Side-chain changes in a nanobody against a Microvirus nonstructural protein

The surface covered by the nanobody on its target, a Microvirus nonstructural protein, combined strands, short helical stretches and the adjoining loops. It was largely nonpolar, with aspartates available for hydrogen bonding. All structures here were computed, and the effect of each change on binding was likewise calculated rather than measured.

The target sequence, possibly a single domain of the protein, was: MKCGVFSIYDSAAGVFTAPTIDVTDVSAKRSFSQAVNNAGSVMGFKPSDFSLYRVGFFDVENGSIEPCVPPVQIVSADRCMKVVIDDEV

The starting nanobody was: QVQLVESGGGLVQAGGSLRLSCAASGSISSIYLMGWYRQAPGKERELVAAIYARVDRTYYADSVKGRFTISRDNAKNTVYLQMNSLKPEDTAVYYCAASFGLGAPPYWGQGTQVTVSS

Backbone model:
Amino acid sequence: MKCGVFSIYDSAAGVFTAPTIDVTDVSAKRSFSQAVNNAGSVMGFKPSDFSLYRVGFFDVENGSIEPCVPPVQIVSADRCMKVVIDDEV
Amino acid sequence: QVQLVESGGGLVQAGGSLRLSCAASGSISSIYLMGWYRQAPGKERELVAAIYARVDRTYYADSVKGRFTISRDNAKNTVYLQMNSLKPEDTAVYYCAASFGLGAPPYWGQGTQVTVSS
Repeated sequence: MKCGVFSIYDSAAGVFTAPTIDVTDVSAKRSFSQAVNNAGSVMGFKPSDFSLYRVGFFDVENGSIEPCVPPVQIVSADRCMKVVIDDEV
Repeated sequence: QVQLVESGGGLVQAGGSLRLSCAASGSISSIYLMGWYRQAPGKERELVAAIYARVDRTYYADSVKGRFTISRDNAKNTVYLQMNSLKPEDTAVYYCAASFGLGAPPYWGQGTQVTVSS
């Protein structure tokens, strides 16, 4: 089974954050949207600075890593601000 | 572990100024952001201002833009919030916070009361 490897690109800092693993792009997008909308999240202040990317795949059976070249943009945080429904419909 | 020690709160008349300080100690080399949050009675804690540890970038809430300034002194590992033109609605407990990543829960200081009288 290959899981996606996801990272937030922070354009204000010019870096990708420490990556996480998720089973699907949809699940990663849901988790990201929740983090963007958490009270006190800096991502909610200027959401155009932050985007979720899939940077690769991780095979949980053999430990292999396959990069996405280039990284695949999943969603910008500004698409997540109002509610998940606005972005998914 | 990180320890955050806040100071500078108090009572001030509307239109006045205060400067809050937050000294960080402990395992501070991996801090991603530092910020100031505030919580008024009966309200949720809200982010007021944030500053990146490693780049010259800041964020401000719209309600404080042009009145508050966040800054950092790297030699002292201290973050400041200069609060000018204070209004009664700025009355809150102000918390320093340190974050080690965009999705990580922050470490909190003890809070300092700011009261703005009309």

Residues are numbered sequentially along each chain, not by an antibody scheme. At the start, binder Tyr32 in CDR1 and Tyr52 in CDR2 hydrogen bonded to target Asp10, while binder Tyr59 in CDR2 bonded to target Asp49. Binder Leu102 in CDR3 lay against mostly hydrophobic side chains, and the framework residues Tyr37, Leu47 and Ala61 covered target Gly40, Val42 and Phe45. Every change was made in the binder, on the running best of the time.

With Ala50 to Met in CDR2 and Leu102 to Phe, predicted binding moved sharply downward. Ala50 had only grazed target Val42, whereas Leu102 had nestled against target Ile8, Thr17, Met43 and Phe50. The variant could not be placed reliably on the target. Both replacements added bulk and may have crowded the interface, but their effects could not be separated.

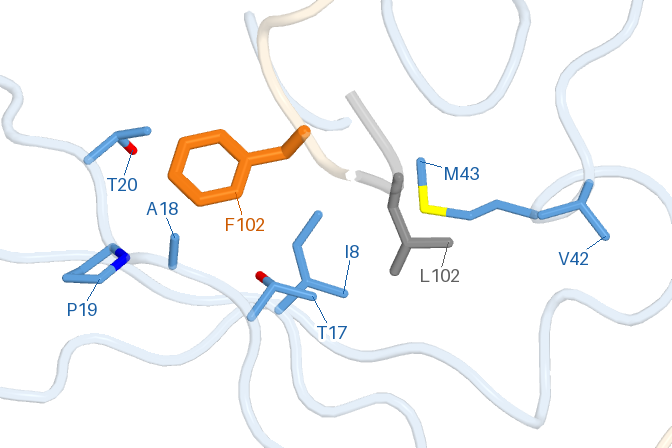
Leu102 to Phe, overlaid on the earlier pose, with the old side chain gray, the new one orange and target residues including Ile8, Thr17 and Met43 blue. Throughout, dashed lines are the polar contacts of just the one model drawn; only those that persist from model to model count as bonds in the text.

The binder with Tyr52 to Ala and Leu102 to Val was a far weaker predicted hit than the running best. Besides its hydrogen bond, Tyr52 had rested against target Asp10, Ala12 and Ala13. No dependable complex emerged. Alanine lacks both ring and hydroxyl, and valine is shorter than leucine, so either change could have left a gap.

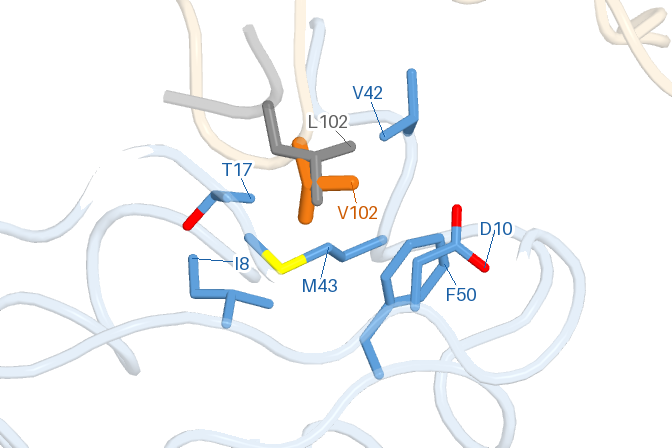
Leu102 to Val near target Ile8, Thr17, Met43 and Phe50.

Set against the running best, Arg57 to Lys with Tyr59 to Ile, both in CDR2, was computed to be about equivalent and was not kept. Arg57 had leaned on target Ala12, while lysine only brushed Ala12 and Ala13. Tyr59 had contacted target Val42, Lys46 and Phe50 and bonded to Asp49, whereas isoleucine met Phe45 instead. Binder Leu47, Tyr52 and Ala61 lost some packing, but binder Pro105 reached target Asn38, and binder Pro106 and Trp108 reached target Gly40, which may have compensated.

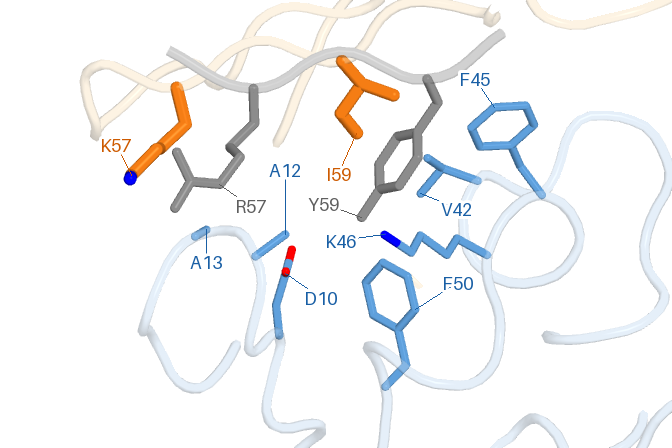
Tyr59 to Ile and Arg57 to Lys beside target Ala12, Ala13, Val42 and Phe45.

Predicted binding fell steeply with Leu33 to Pro in CDR1 and Leu102 to Phe. Leu33 had covered target Val42, and the variant had no trustworthy binding position. Proline could have distorted CDR1, while phenylalanine may have fitted poorly among the neighbors of Leu102.

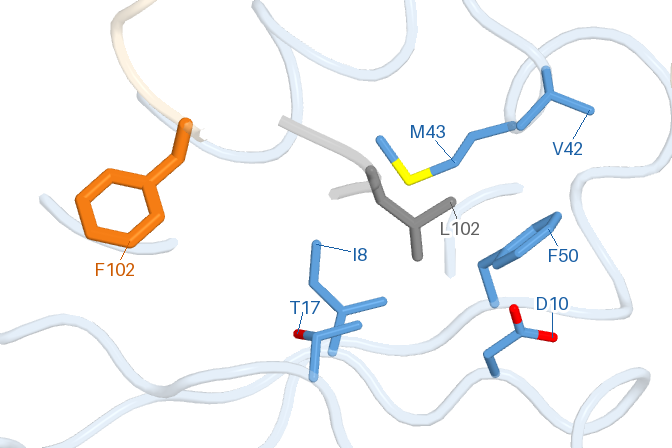
Leu102 to Phe, overlaid on the earlier pose near target Ile8, Val42 and Phe50.

The binder carrying Arg57 to Tyr and Tyr59 to Gln was a weaker predicted hit than the running best. Its placement was too uncertain to assign new contacts. Glutamine can hydrogen bond, but offers less nonpolar surface than tyrosine or isoleucine to the region around target Val42 and Phe45. A rigid ring replacing the arginine beside target Ala12 may also have mattered.

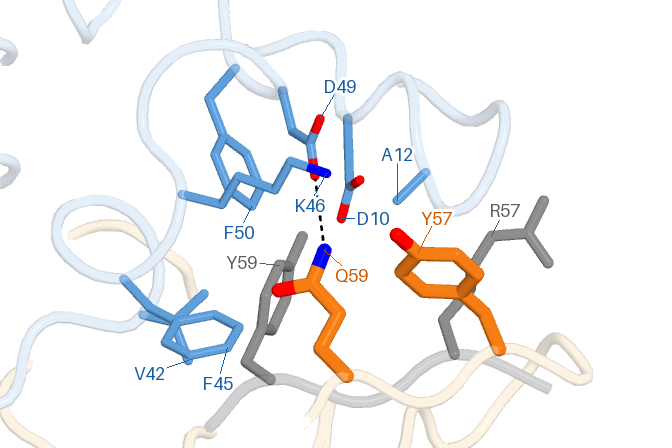
Tyr59 to Gln and Arg57 to Tyr with target Ala12, Val42, Asp49 and Phe50.

Compared with the running best, Tyr32 to Phe with Arg57 to Lys was computed to be better, and both changes were carried forward. Without its hydroxyl, residue 32 left target Asp10 and lay against Thr17, while Lys57 contacted target Ala13 in place of Ala12. Binder Tyr59 switched its hydrogen bond from target Asp49 to Asp10 and lost contact with Lys46. Binder Tyr52 and Val55 both gained target Val15, although Tyr52 let go of Ala12. The benefit may have come from this rearrangement, and neither change could be credited alone.

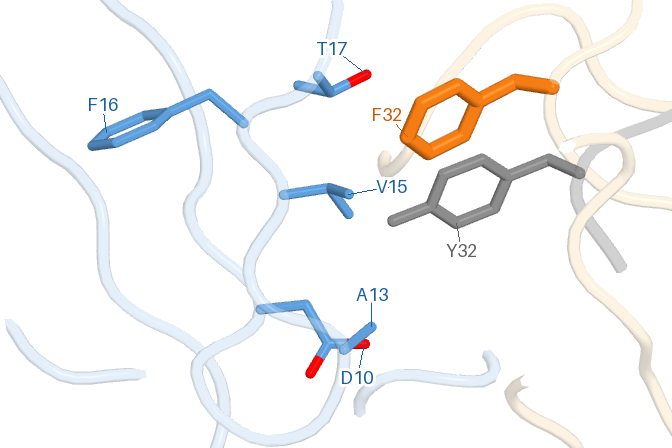
Tyr32 to Phe beside target Asp10, Val15, Phe16 and Thr17.

Phe32 to Leu sent predicted binding downward. The ring had sat against target Thr17, which leucine scarcely reached, and a hydrogen bond from the backbone of binder Leu102 to that threonine disappeared. An aromatic ring probably filled this space better and helped support CDR3.

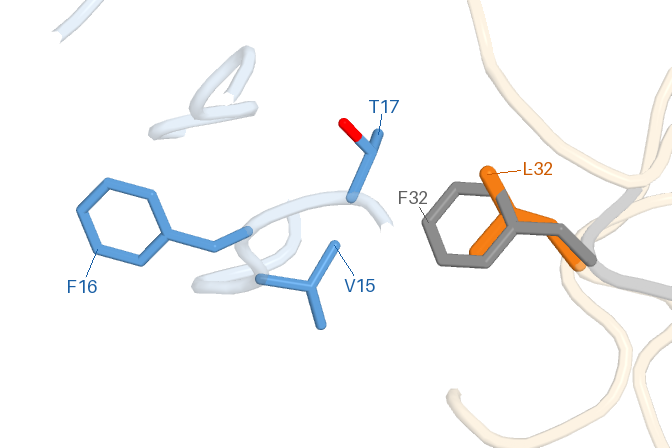
Phe32 to Leu next to target Val15, Phe16 and Thr17.

The binder with Tyr52 to Trp and Leu102 to Val was predicted to be much weaker than the running best. Tyr52 had bonded to target Asp10 and touched Ala13 and Val15, while Leu102 had contacted target Ile8, Thr17 and Phe50. No reliable arrangement was found. Tryptophan is larger and positions its hydrogen bond donor differently, and valine has less reach, so either might have spoiled the fit.

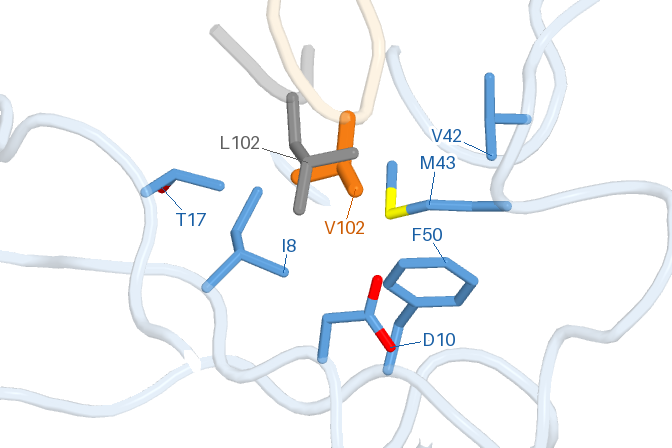
Leu102 to Val among target Ile8, Thr17, Val42 and Phe50.

Relative to the running best, Tyr52 to Arg with Lys57 to Leu came out far worse in the prediction. The complex was too uncertain to interpret. Arginine could in principle pair with target Asp10, but may have been a poor substitute for a ring lying over Ala13 and Val15. Leucine also removed a positive charge beside target Ala13.

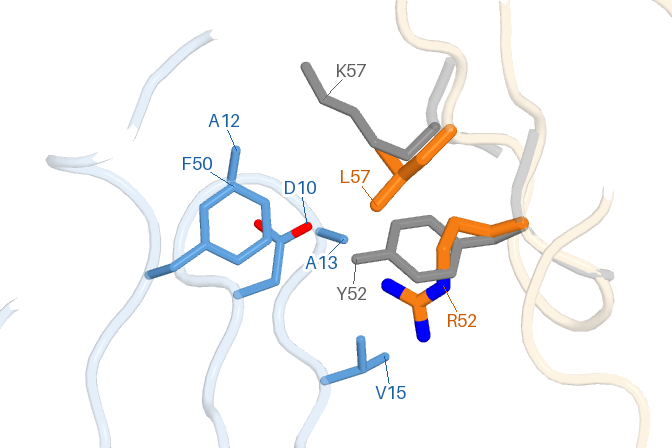
Tyr52 to Arg and Lys57 to Leu, overlaid on the earlier pose by target Asp10, Ala12, Ala13 and Val15.

With Leu102 to Phe alone, predicted binding dropped sharply. The binder again had no credible placement, and this time no second change could be responsible. Phenylalanine preserved hydrophobic character, so the space between target Ile8, Thr17 and Phe50 apparently also required a particular size or shape.

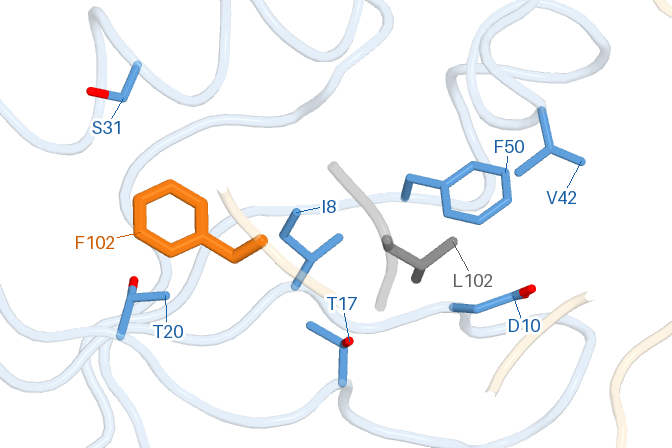
Leu102 to Phe, superimposed on the earlier pose with target Ile8, Thr17, Thr20 and Phe50.

The binder with Leu102 to Gly was a far weaker predicted hit than the running best. It could not be positioned with confidence. Glycine retains the backbone groups that could bond to target Thr17, but has no side chain to cover Ile8 and Phe50. Lost packing and a looser CDR3 were both plausible causes.

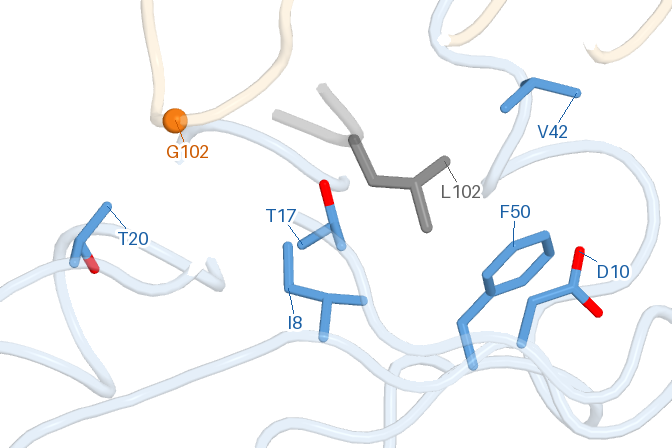
Leu102 to Gly, overlaid on the earlier pose near target Ile8, Thr17 and Phe50.

Against the running best, Tyr52 to Lys was computed to be far worse. No convincing complex formed, even though lysine offered a charge opposite to that of target Asp10. This suggested that a flexible, charged chain could not replace a ring that both covered target Ala13 and Val15 and held a hydroxyl toward the aspartate.

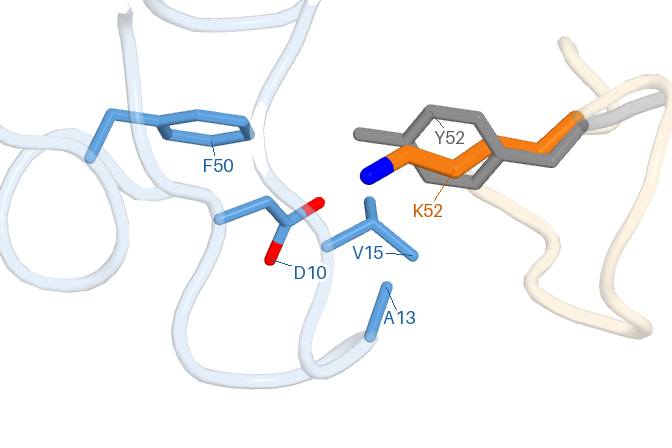
Tyr52 to Lys, overlaid on the earlier pose beside target Asp10, Ala13 and Val15.

Tyr52 to Asp took predicted binding steeply downward. The new contacts could not be established. Aspartate is much shorter than tyrosine, and it would have put a negative charge near target Asp10 where there had been a hydrogen bond donor, possibly adding repulsion to the loss of packing.

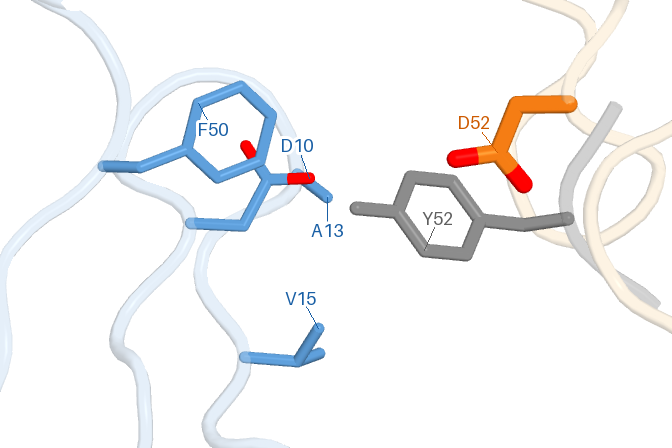
Tyr52 to Asp with target Asp10, Ala13, Val15 and Phe50.

The binder bearing Tyr59 to Asp was expected to be much weaker than the running best. Tyr59 had bonded to target Asp10 and lain against Val42, Phe45 and Phe50, and the variant found no settled position. A small anion was probably ill suited to a hydrophobic patch bordered by aspartates. That reading also fitted the earlier paired changes, in which isoleucine was tolerated and the glutamine variant declined.

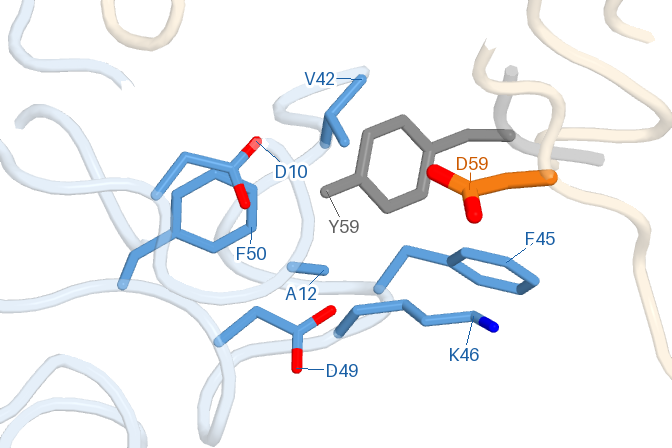
Tyr59 to Asp near target Asp10, Phe45, Asp49 and Phe50.

Compared with the running best, Tyr52 to Arg with Tyr59 to Lys was predicted to be far worse. Both tyrosines had bonded to target Asp10, and without them the model gave no dependable interface. Added positive charge apparently did not make up for the missing rings and hydroxyls, though each change's share was unknown.

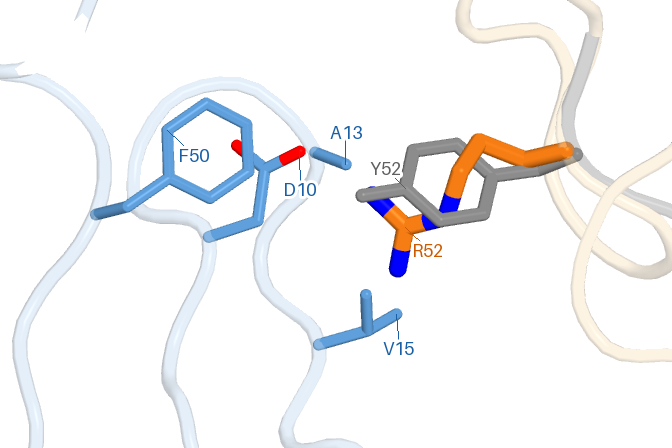
Tyr52 to Arg, superimposed on the earlier pose by target Asp10, Ala13 and Val15.

With Thr58 to Ala in CDR2, predicted binding moved upward, and the variant became the running best. Neither residue made a lasting contact with the target. Nearby, binder Tyr59 regained its hydrogen bond to target Asp49, and binder Ala61 came against target Phe45. The effect was presumably indirect, with the smaller side chain letting this segment settle differently.

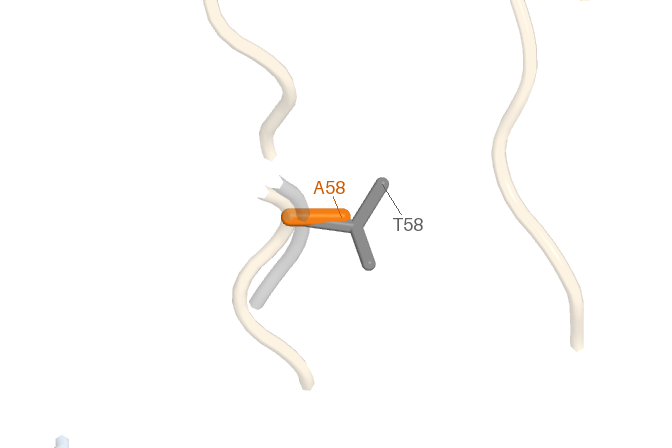
Thr58 to Ala, with no target residue close enough to be drawn.

The binder with Leu33 to Phe was a weaker predicted hit than the running best. Phenylalanine contacted target Val42 just as leucine had, but the bond between binder Tyr59 and target Asp49 was lost. The bulkier side chain may have nudged the neighboring interface out of alignment.

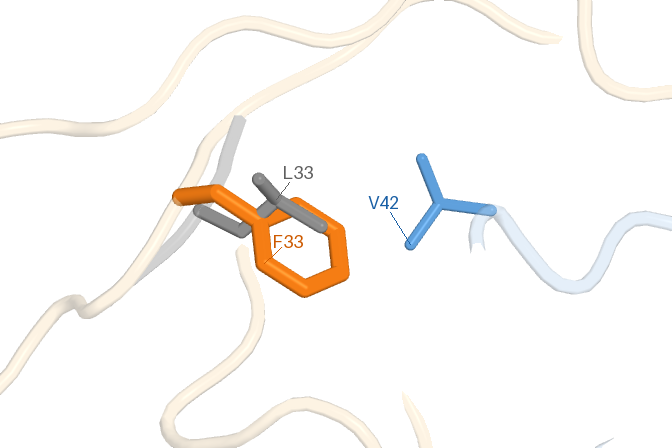
Leu33 to Phe beside target Val42.

Set against the running best, Leu33 to Ile with Gly101 to Tyr in CDR3 was computed to be comparable and was not carried forward. Isoleucine only skimmed target Val42. Gly101 had made glancing contact with target Thr17, whereas tyrosine extended onto Ala18 and Thr20. Covering this extra surface brought no clear net benefit in this pairing.

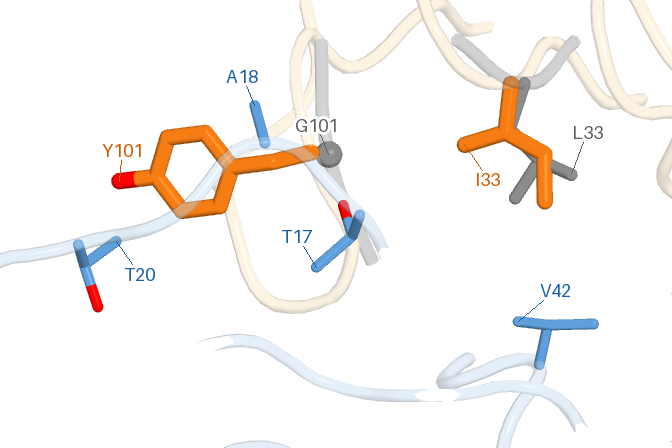
Gly101 to Tyr and Leu33 to Ile with target Thr17, Ala18, Thr20 and Val42.

Predicted binding rose with Leu33 to Ile and Pro106 to Ala in CDR3, and both were kept. Ile33 again made only faint contact with target Val42, and residue 106 had no persistent target contact before or after. Elsewhere, binder Lys57, Tyr59 and Leu102 gained packing against target Ala12, Asp49 and Met43 respectively, while the Leu102 backbone lost its bond to target Thr17. Removing proline may have let CDR3 adjust, but neither change was tested alone, and their own contacts did not explain the gain.

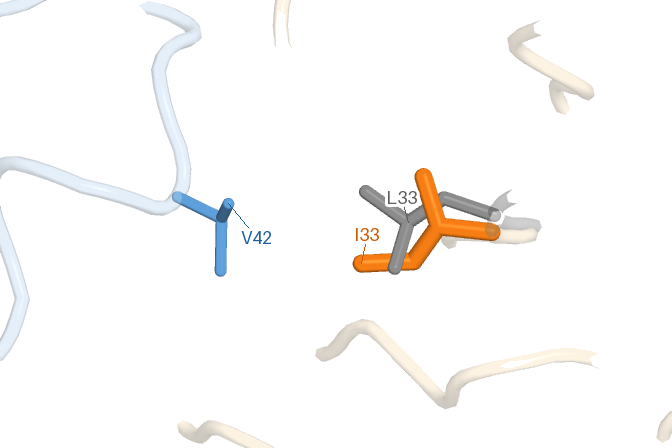
Leu33 to Ile next to target Val42.

This variant was the overall best, carrying Tyr32 to Phe, Leu33 to Ile, Arg57 to Lys, Thr58 to Ala and Pro106 to Ala. It was predicted to bind far better than the starting nanobody, with moderate confidence in the modelled interface.

Its sequence was: QVQLVESGGGLVQAGGSLRLSCAASGSISSIFIMGWYRQAPGKERELVAAIYARVDKAYYADSVKGRFTISRDNAKNTVYLQMNSLKPEDTAVYYCAASFGLGAPAYWGQGTQVTVSS

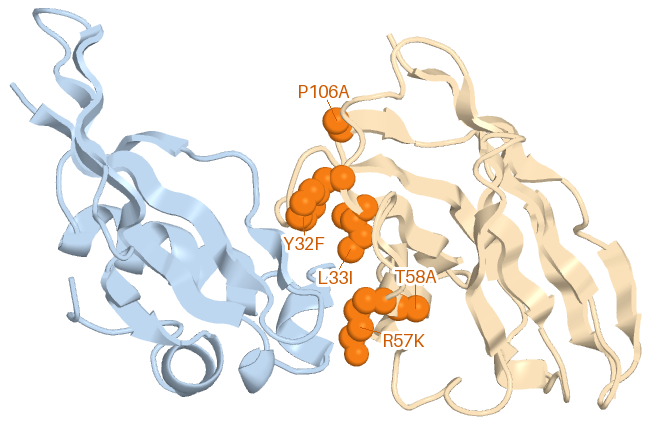
The whole final complex, with the target pale blue, the binder pale orange and side chains that differ from the start as orange spheres.

The predictions favored an interface built on binder Tyr52, Tyr59 and Leu102. Position 52 was best served by tyrosine, bonding to target Asp10 while covering Ala13 and Val15. At 59, tyrosine bonded to target Asp10 and Asp49 and covered Val42, Phe45 and Phe50, although isoleucine was tolerated in one pairing. Position 102 favored a medium aliphatic side chain against target Ile8, Thr17, Met43 and Phe50. Around these, the best combination had phenylalanine at 32, isoleucine at 33, lysine at 57 and alanines at the noncontacting positions 58 and 106, with the unchanged framework covering target Gly40, Val42 and Phe45.

The predictions disfavored charged replacements at binder positions 52 and 59, even those complementary to the target's aspartates. They also went against phenylalanine or glycine at 102, leucine at 32 and phenylalanine at 33. The computed gains came from modest changes around the main contacts, with the central tyrosines and leucine left in place.